Fitting an antibody to a charged, helical protein surface

A protein surface that mixes charged, polar and nonpolar groups sets a binder several chemical tasks at once. Charges need partners, hydroxyl groups need hydrogen bonds in exchange for the water they lose, and hydrocarbon needs close cover. The target here, a putative transcriptional regulator from Caldibacillus debilis, offered such a surface across its helices and loops. Binding was never measured: every structure and outcome described here was computed.

Target sequence: MGMGSRLRALRKENGWTIEITAQKLKLGISTYAGYEEERRTPSVPVLIKLSQLFGVSTDYLLGLTKERDIKRLEYDVSLYLTKSGLHWDGVPLTEEELRPIRNVLKLIAERKSRHL

Starting antibody Fv: VH: EVQLQESGPSLVKPSQTLSLTCSVTGDSISVYFWSWIRKFPGNKLEYMGYISDNGSTGYHPSLKSRISITRDTSKNQYYLQLNSVTTEDTATYYCASAVGEVWGAGTTVTVSS VL: DIVLTQSPATLSVTPGDSVSLSCRASQSVDDALHWYQQKSHESPRLLIKYASERDSGIPSRFSGSGSGTDFTLSINSVETEDFGMYFCQQDQSTPFTFGGGTKLEIK

A model of the two together, with the target as the first chain:
Amino acid sequence: MGMGSRLRALRKENGWTIEITAQKLKLGISTYAGYEEERRTPSVPVLIKLSQLFGVSTDYLLGLTKERDIKRLEYDVSLYLTKSGLHWDGVPLTEEELRPIRNVLKLIAERKSRHL
Amino acid sequence: EVQLQESGPSLVKPSQTLSLTCSVTGDSISVYFWSWIRKFPGNKLEYMGYISDNGSTGYHPSLKSRISITRDTSKNQYYLQLNSVTTEDTATYYCASAVGEVWGAGTTVTVSS
Amino acid sequence: DIVLTQSPATLSVTPGDSVSLSCRASQSVDDALHWYQQKSHESPRLLIKYASERDSGIPSRFSGSGSGTDFTLSINSVETEDFGMYFCQQDQSTPFTFGGGTKLEIK
Repeated sequence: MGMGSRLRALRKENGWTIEITAQKLKLGISTYAGYEEERRTPSVPVLIKLSQLFGVSTDYLLGLTKERDIKRLEYDVSLYLTKSGLHWDGVPLTEEELRPIRNVLKLIAERKSRHL
Repeated sequence: EVQLQESGPSLVKPSQTLSLTCSVTGDSISVYFWSWIRKFPGNKLEYMGYISDNGSTGYHPSLKSRISITRDTSKNQYYLQLNSVTTEDTATYYCASAVGEVWGAGTTVTVSS
Repeated sequence: DIVLTQSPATLSVTPGDSVSLSCRASQSVDDALHWYQQKSHESPRLLIKYASERDSGIPSRFSGSGSGTDFTLSINSVETEDFGMYFCQQDQSTPFTFGGGTKLEIK
């Protein structure tokens, strides 16, 4: 299933014509139709507009994930701090560096649980 | 491979309705928008209109009172009707995909009494 | 309506010459501008889509440039099969429109 088919499905779910969808994106009719028909690949700025209009991630549009709901970006920090390959702003973090951070977060969470 | 072919009369009398059929093979007409375009004597092209994947249409304003584009998805065909023709409607009529990547062979229609 | 003005109306050249054909839009069409070739007794053939993108199977001697209102089709080293009519077309907004054409003919 290509990006064009995903765009068409999203448009049809909203009940929009090609013309209305192009208007919402401030694109020409043939330009938007070309994306659905895969005669043309969106530029990065257009891909962002498509993501915003349809409420889906750019990864979903590109087919890198099947997950559509961007609200699933909630993060449980305890799950991430135990993963390998963790880094801060491009700087890799070691287990020795992470262990005290996890301990501080654990203490914070325990204190909040005691207050309710 | 997508192929388009026009069919219909080659001669129509003034004041009559011109009716043409475009038969599409190799793809479904329900997933794109499809066009009618004509070429006048003197090599001038006019985009007459289109029918979209959900059946909505867009027409050239000068033709809006006389033109109708319809389709039959079960036959994979779409149609042109142009009412009240005059000799000025003499042209070669083409069906084409939306951005003109595929064209029919064209059919020449003469409007003459 | 967006008017597309093509110039020159006729261009006479010898095979091997390089040429440029102009298309000017009355208002911006961004890059929704396409170029077609039509030889006698043939259907139009898409050459360049979206101002600069060659269609599949189109020789590299054809190239397109421009955006907004001013567009150019270039043919490097014209071959004998290149003679015929050339049209630009916009589909940025309805009604979609064609230019008046440029005839490329042998000198």

Numbering is sequential along each chain. Antibody residues carry the label VH or VL, and unlabelled residues belong to the target.

In the starting model, VH Asp53 formed salt bridges with Arg11 and Lys12, and VL Asp31 paired with Arg40. VH Phe33 covered Ile29 and Ala33, VH Tyr32 lay against Glu37, and VL Tyr50 and VL Asp91 were hydrogen bonded to Ser30. Each step mutated the best design so far, called the parent, and was compared with it.

The first step, VL Asp91Ser in CDR-L3, lowered predicted affinity. The aspartate had rested against the helical Ser30 and hydrogen bonded to it, whereas the serine variant could not be placed reliably on the target. Serine can also make hydrogen bonds, but it is shorter and uncharged, so reach or charge probably mattered. The starting design remained the parent.

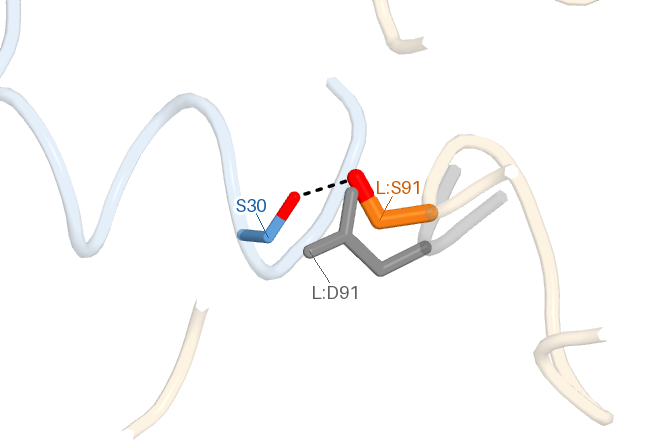
VL Asp91Ser beside target Ser30, with the old side chain in gray, the new one in orange and target residues in blue. Here and below, any dashes link polar atoms that lie close in one sampled model; some don't hold up in repeat predictions, and the text doesn't count them.

VL Asp31Glu, in CDR-L1, was predicted to be neutral. Both acids formed a salt bridge with Arg40, a loop residue whose long, flexible side chain could presumably accommodate the extra methylene. The parent kept its aspartate.

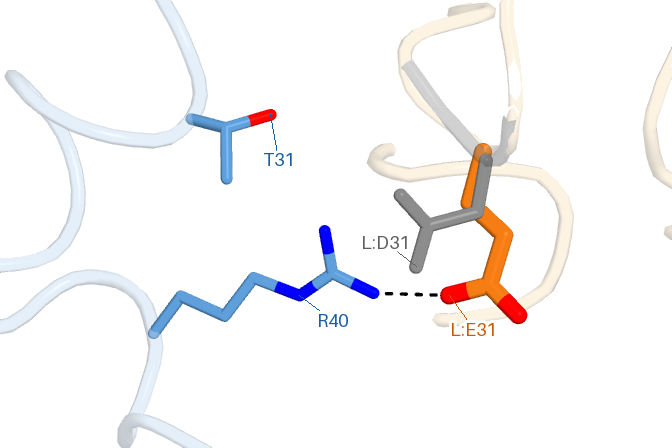
VL Asp31Glu with target Thr31 and Arg40.

With VL Asp32 in place of alanine, the mutation VL Ala32Asp, computed binding went up. The alanine had only grazed Ser30 and Thr31. Aspartate fitted against Ser30 and hydrogen bonded to both the side chain and the backbone of Thr31. A carboxylate suits the start of a helix, where backbone NH groups lack partners, and this may explain the gain. Nearby, VL Tyr50 and the backbone of VL Asp91 made new hydrogen bonds with Ser30, and VL Gln92 settled against Gly28. This variant became the parent.

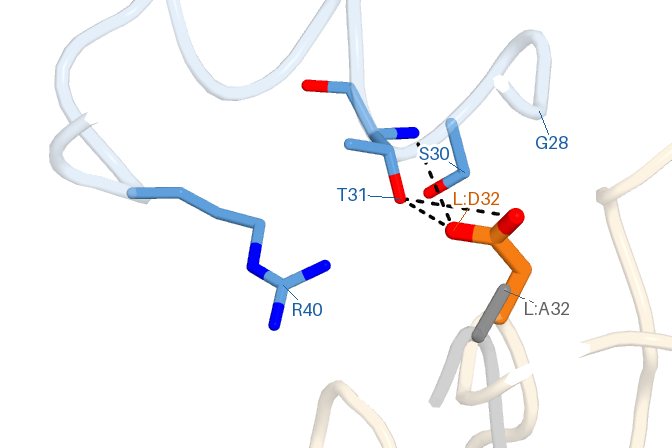
VL Ala32Asp with target Gly28, Ser30, Thr31 and Arg40.

VH Phe33Ala, in CDR-H1, made predicted affinity fall sharply, and was discarded. The ring had covered Ala33, and without it no dependable complex emerged. A small target side chain leaves room for a large partner, and a methyl group probably left that space unfilled.

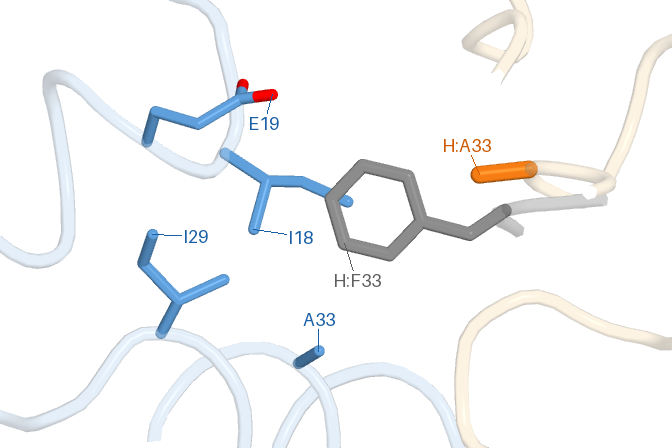
VH Phe33Ala, overlaid on the parent's pose, with target Ile18, Glu19, Ile29 and Ala33.

Next came VH Asp53Tyr in CDR-H2, which was predicted to be strongly deleterious. The aspartate had paired with Arg11 and Lys12, although it also sat near the like charge of Glu36. The tyrosine variant had no well-defined binding mode and was dropped. The salt bridges appeared to outweigh any repulsion, though the ring's bulk may also have interfered.

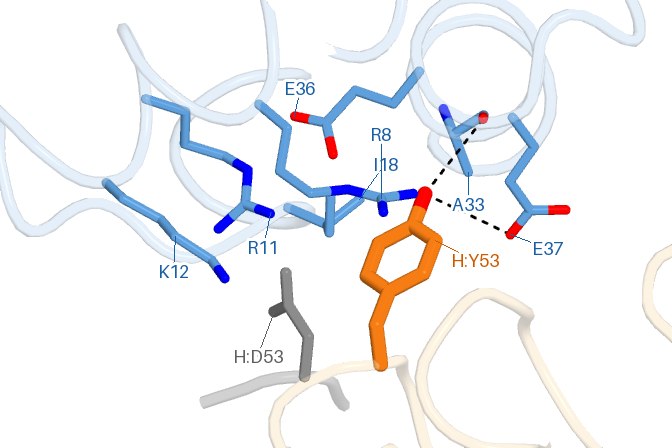
VH Asp53Tyr among target Arg8, Arg11, Lys12 and Glu36.

After VL Asp32Ile, computed binding went far down. Isoleucine is branched and nonpolar, and cannot reproduce the aspartate's hydrogen bonds to Thr31. Its position on the target was uncertain, but covering polar groups without giving them partners would be a plausible cost. VL Asp32 stayed.

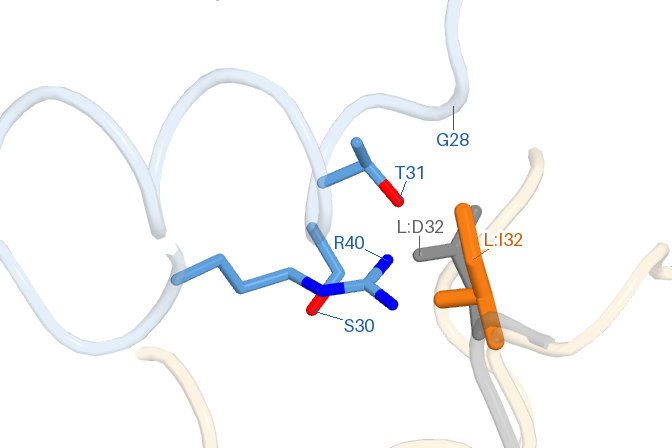
VL Asp32Ile, overlaid on the parent's pose, with target Gly28, Ser30 and Thr31.

The following step combined VH Ser30Thr, VH Asn54Asp and VL Asp32Ala, and predicted affinity fell. The original VH residues had brushed Lys12 and Thr17, respectively, and their replacements held no lasting contact. VL Ala32 lost the hydrogen bonds to Thr31, while the backbone bond from VL Asp91 to Ser30 and the contact of VL Gln92 with Gly28 also disappeared. Undoing the earlier aspartate mutation was the likeliest cause, although the VH mutations were not tested separately. None was kept.

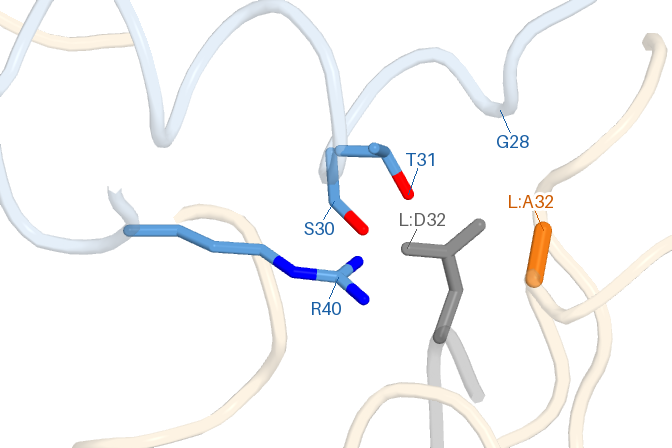
VL Asp32Ala with target Gly28, Ser30 and Thr31.

VH Phe33Leu was predicted to be deleterious. Leucine lay against Ile18 instead of Ala33. New contacts appeared elsewhere, including VH Val31 with Arg8, but VL Asp32 lost its hold on Ser30 and the Thr31 backbone, and VL Tyr50 lost a hydrogen bond to Ser30. Nonpolar character alone seemed insufficient, and the shape of the phenylalanine, which was retained, may have helped seat both chains.

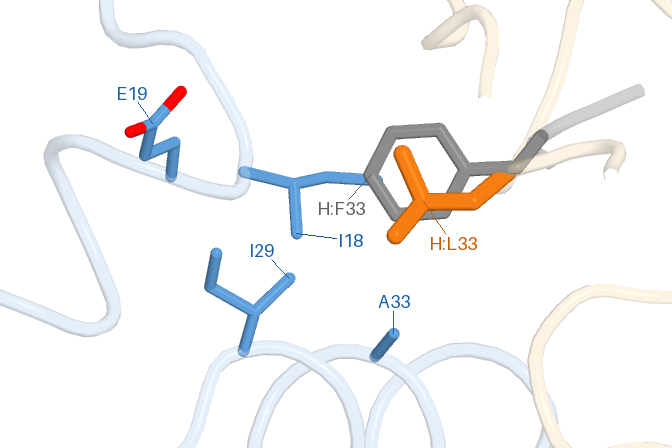
VH Phe33Leu with target Ile18, Ile29 and Ala33.

On removal of the neighbouring ring by VH Tyr32Gly, computed binding went down. Tyrosine had lain along Glu37, whereas glycine scarcely reached Glu37 or Ile18. VH Val99 also left Arg39, and VL Asp32 again lost contacts with Ser30 and the Thr31 backbone. Lost surface and a more flexible loop could both have contributed. The parent was unchanged.

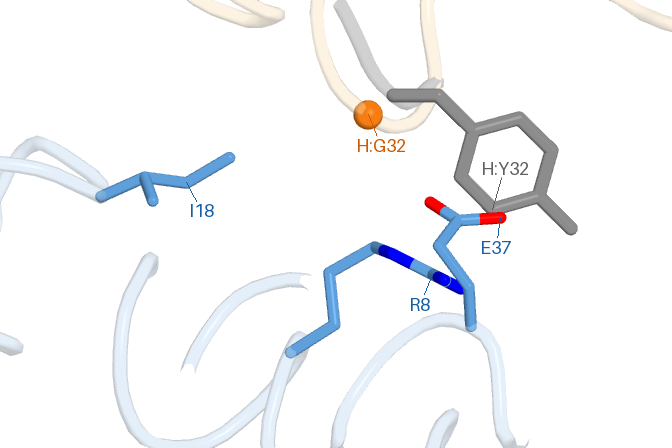
VH Tyr32Gly with target Arg8, Ile18 and Glu37.

VL Gln92His, in CDR-L3, raised predicted affinity greatly. Both residues rested on the loop residue Gly28 and made a backbone-to-backbone hydrogen bond with Ile29, and histidine actually gave up glutamine's hydrogen bond to the Gly28 backbone. A flat ring may sit well over a glycine, but the contacts did not explain so large a gain. VL His92 joined VL Asp32 in the new parent.

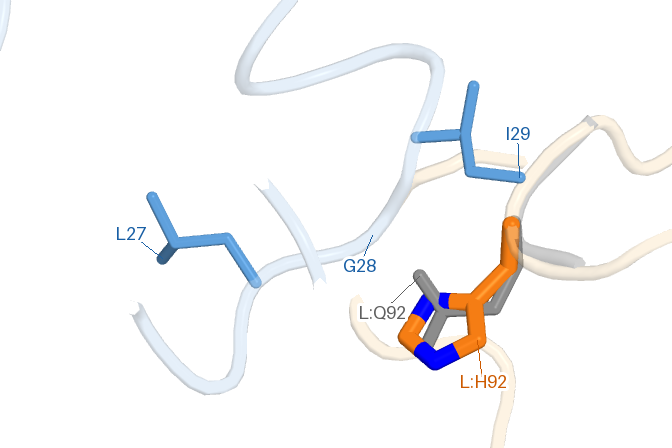
VL Gln92His with target Leu27, Gly28 and Ile29.

The CDR-L2 mutation VL Glu53Met brought a steep fall in predicted affinity and was rejected. Glutamate had formed a salt bridge with Arg40, while methionine merely skimmed Arg39. VH Phe33 also lost contact with Ala33, and VH Glu101 with Arg39. Since the two side chains are of similar length, the missing charge was the likely cause.

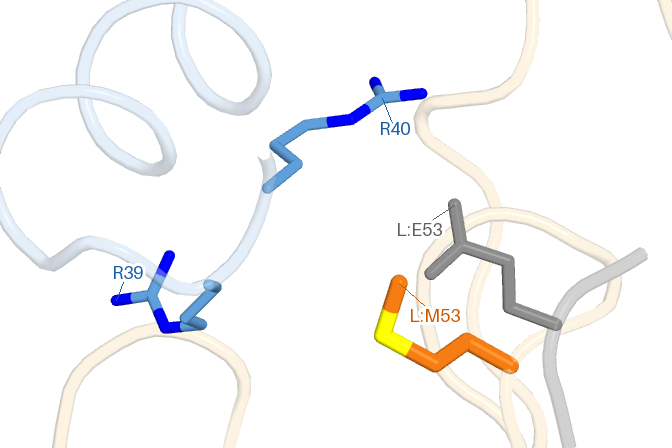
VL Glu53Met with target Arg39 and Arg40.

In the same loop, VL Tyr50Asp was predicted to be highly deleterious. Tyrosine had hydrogen bonded to Arg39 and to the side chain and backbone of Ser30, while lying against Ser30 and Arg40. The aspartate variant yielded no trustworthy complex and was set aside. An acid might seem suited to these arginines, but so short a residue probably could not span helix and loop.

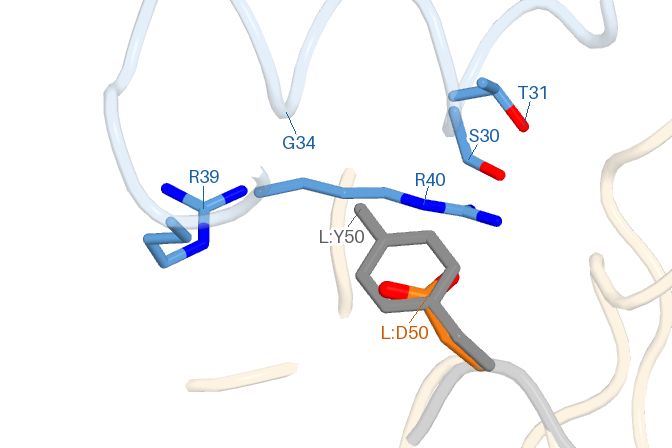
VL Tyr50Asp with target Ser30, Arg39 and Arg40.

When VL Tyr50Lys was tried, computed binding went down steeply, again without a reliable placement. Lysine has length but no flat face, and would bring positive charge toward Arg39 and Arg40. The losses with both charges suggested that the ring and hydroxyl were what suited this position, and tyrosine stayed.

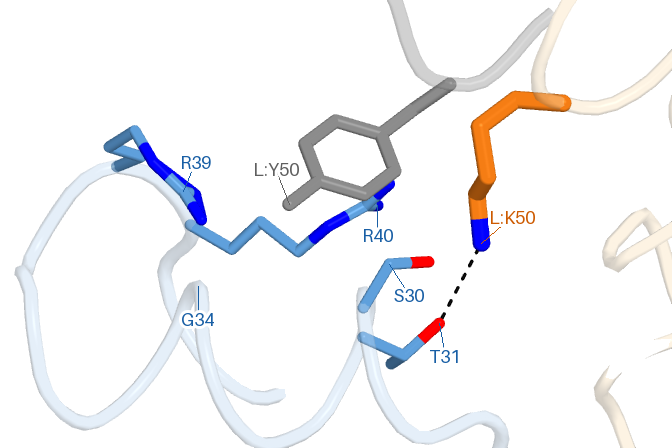
VL Tyr50Lys with target Ser30, Arg39 and Arg40.

Together, VH Tyr32Asp, VH Phe33Tyr and VH Ala98Trp lowered predicted affinity. VH Asp32 replaced a ring lying on Arg8 and Glu37 with a negative charge close to Glu37. VH Tyr33 contacted Ile18 instead of Ala33, as leucine had. In CDR-H3, VH Trp98 reached Ile29, where alanine had only brushed Glu37 and Arg39. The salt bridge between VL Glu53 and Arg40 was also lost. Repulsion was a plausible contributor, but no single mutation could be blamed, and all were dropped.

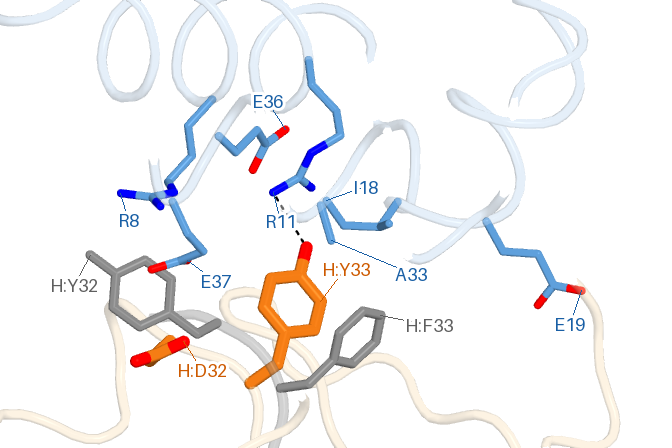
VH Phe33Tyr and VH Tyr32Asp with target Arg8, Ile18, Ala33 and Glu37.

The combination of VL Asp31Tyr, VL Asp32Asn and VL Thr94Pro was predicted to be severely deleterious, and gave no credible binding mode. It removed the acid paired with Arg40, neutralized the one bonded to Thr31, and put a rigid proline where threonine had lightly touched Ile29. The loss of negative charge may have mattered most, but the effects could not be separated. The parent stood.

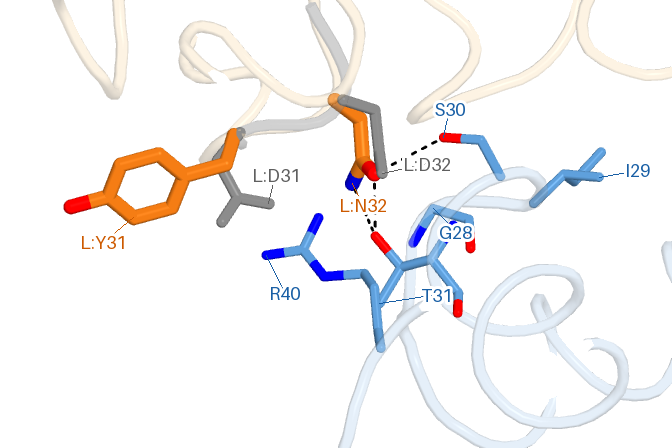
VL Asp32Asn and VL Asp31Tyr with target Ser30, Thr31 and Arg40.

With VL Asp31Leu, VL Asp32Tyr and VL His92Tyr, predicted affinity fell a long way. The same acids facing Arg40 and Thr31 gave way to bulkier, uncharged residues, and the ring over Gly28 grew. Because the complex was poorly defined, crowding and lost polar bonds remained only possible explanations. These mutations were not carried forward.

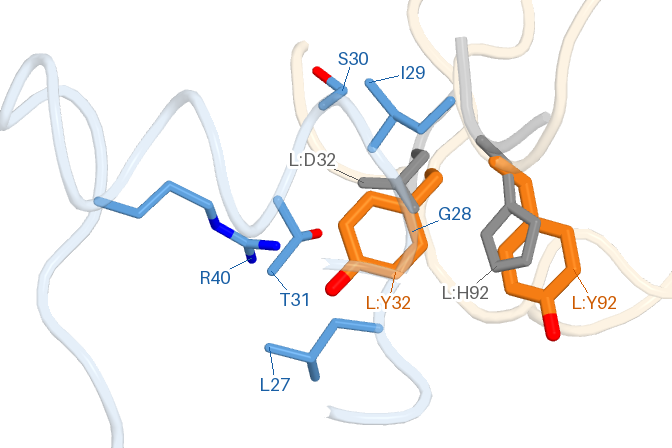
VL Asp32Tyr and VL His92Tyr, overlaid on the parent's pose, with target Gly28, Ile29, Ser30 and Thr31.

VL Asp91Glu left computed binding about level. Glutamate still lay against Ser30 and kept the backbone-to-backbone hydrogen bond, but a further bond from its backbone replaced the one from the aspartate side chain. VL Asp32 gained a hydrogen bond to Ser30 as VL Tyr50 lost one. Set beside the serine result, this suggested that charge or sufficient size mattered more than one exact bond. Aspartate was retained.

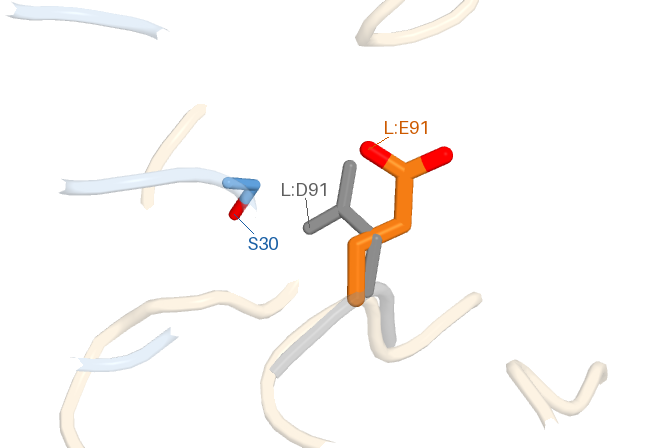
VL Asp91Glu beside target Ser30.

A step combining VH Val31Trp, VH Ala98Phe and VH Val99Ile was predicted to be beneficial. VH Val31 had made no persistent contact, but tryptophan spread over the helical Gly4, Ser5 and Arg8, with its backbone hydrogen bonded to Arg8. VH Phe98 covered Ser30 and Ala33, which alanine had not reached, and VH Ile99 kept valine's contact with Arg39. VH Phe33 gained contacts with Arg8 and Glu37, while VH Tyr50 lost Glu19. Broader cover of the helices probably produced the gain, though no mutation could be credited alone. All three were kept.

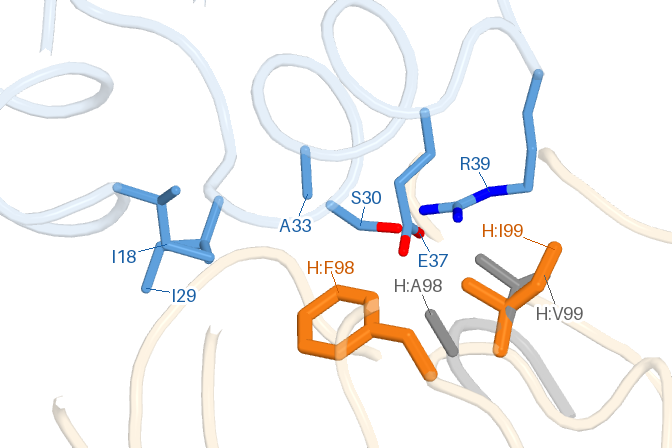
VH Ala98Phe and VH Val99Ile with target Ile29, Ser30, Ala33 and Arg39.

That variant was the best design overall. It carried VL Ala32Asp, VL Gln92His, VH Val31Trp, VH Ala98Phe and VH Val99Ile, had a confidently modelled interface, and was predicted to bind far better than the start.

Final antibody Fv: VH: EVQLQESGPSLVKPSQTLSLTCSVTGDSISWYFWSWIRKFPGNKLEYMGYISDNGSTGYHPSLKSRISITRDTSKNQYYLQLNSVTTEDTATYYCASFIGEVWGAGTTVTVSS VL: DIVLTQSPATLSVTPGDSVSLSCRASQSVDDDLHWYQQKSHESPRLLIKYASERDSGIPSRFSGSGSGTDFTLSINSVETEDFGMYFCQQDHSTPFTFGGGTKLEIK

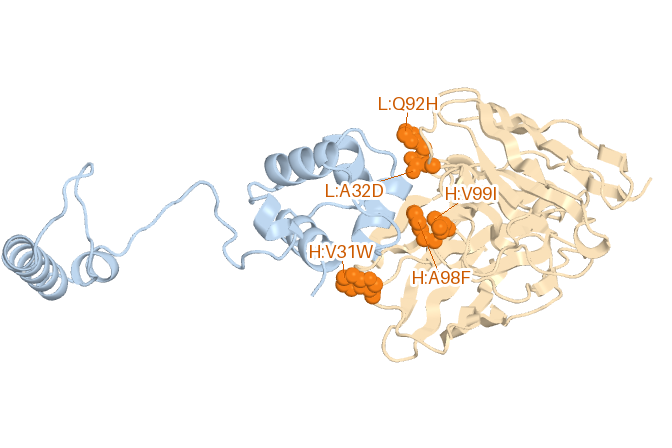
The final complex, with the target in pale blue, the antibody in pale orange and the side chains that differ from the start as orange spheres.

For this target, the predictions favored acids opposite the basic patches: VH Asp53 against Arg8, Arg11 and Lys12, and VL Asp31 and VL Glu53 on the Arg40 side. Around Ser30 and Thr31 they favored hydrogen-bonding partners, namely aspartate at VL position 32, either acid at VL position 91, and VL Tyr50 reaching across to the arginine loop. They also favored rings on exposed surfaces, with VL His92 over Gly28, VH Tyr32 on Glu37 and VH Phe33 on Ala33. VH Trp31 and VH Phe98 extended that cover, but were supported only as a group with VH Ile99. The models argued against neutralizing those acids, shrinking the rings at VH positions 32 and 33, putting either charge in place of VL Tyr50 and, less certainly, setting an acid beside Glu37.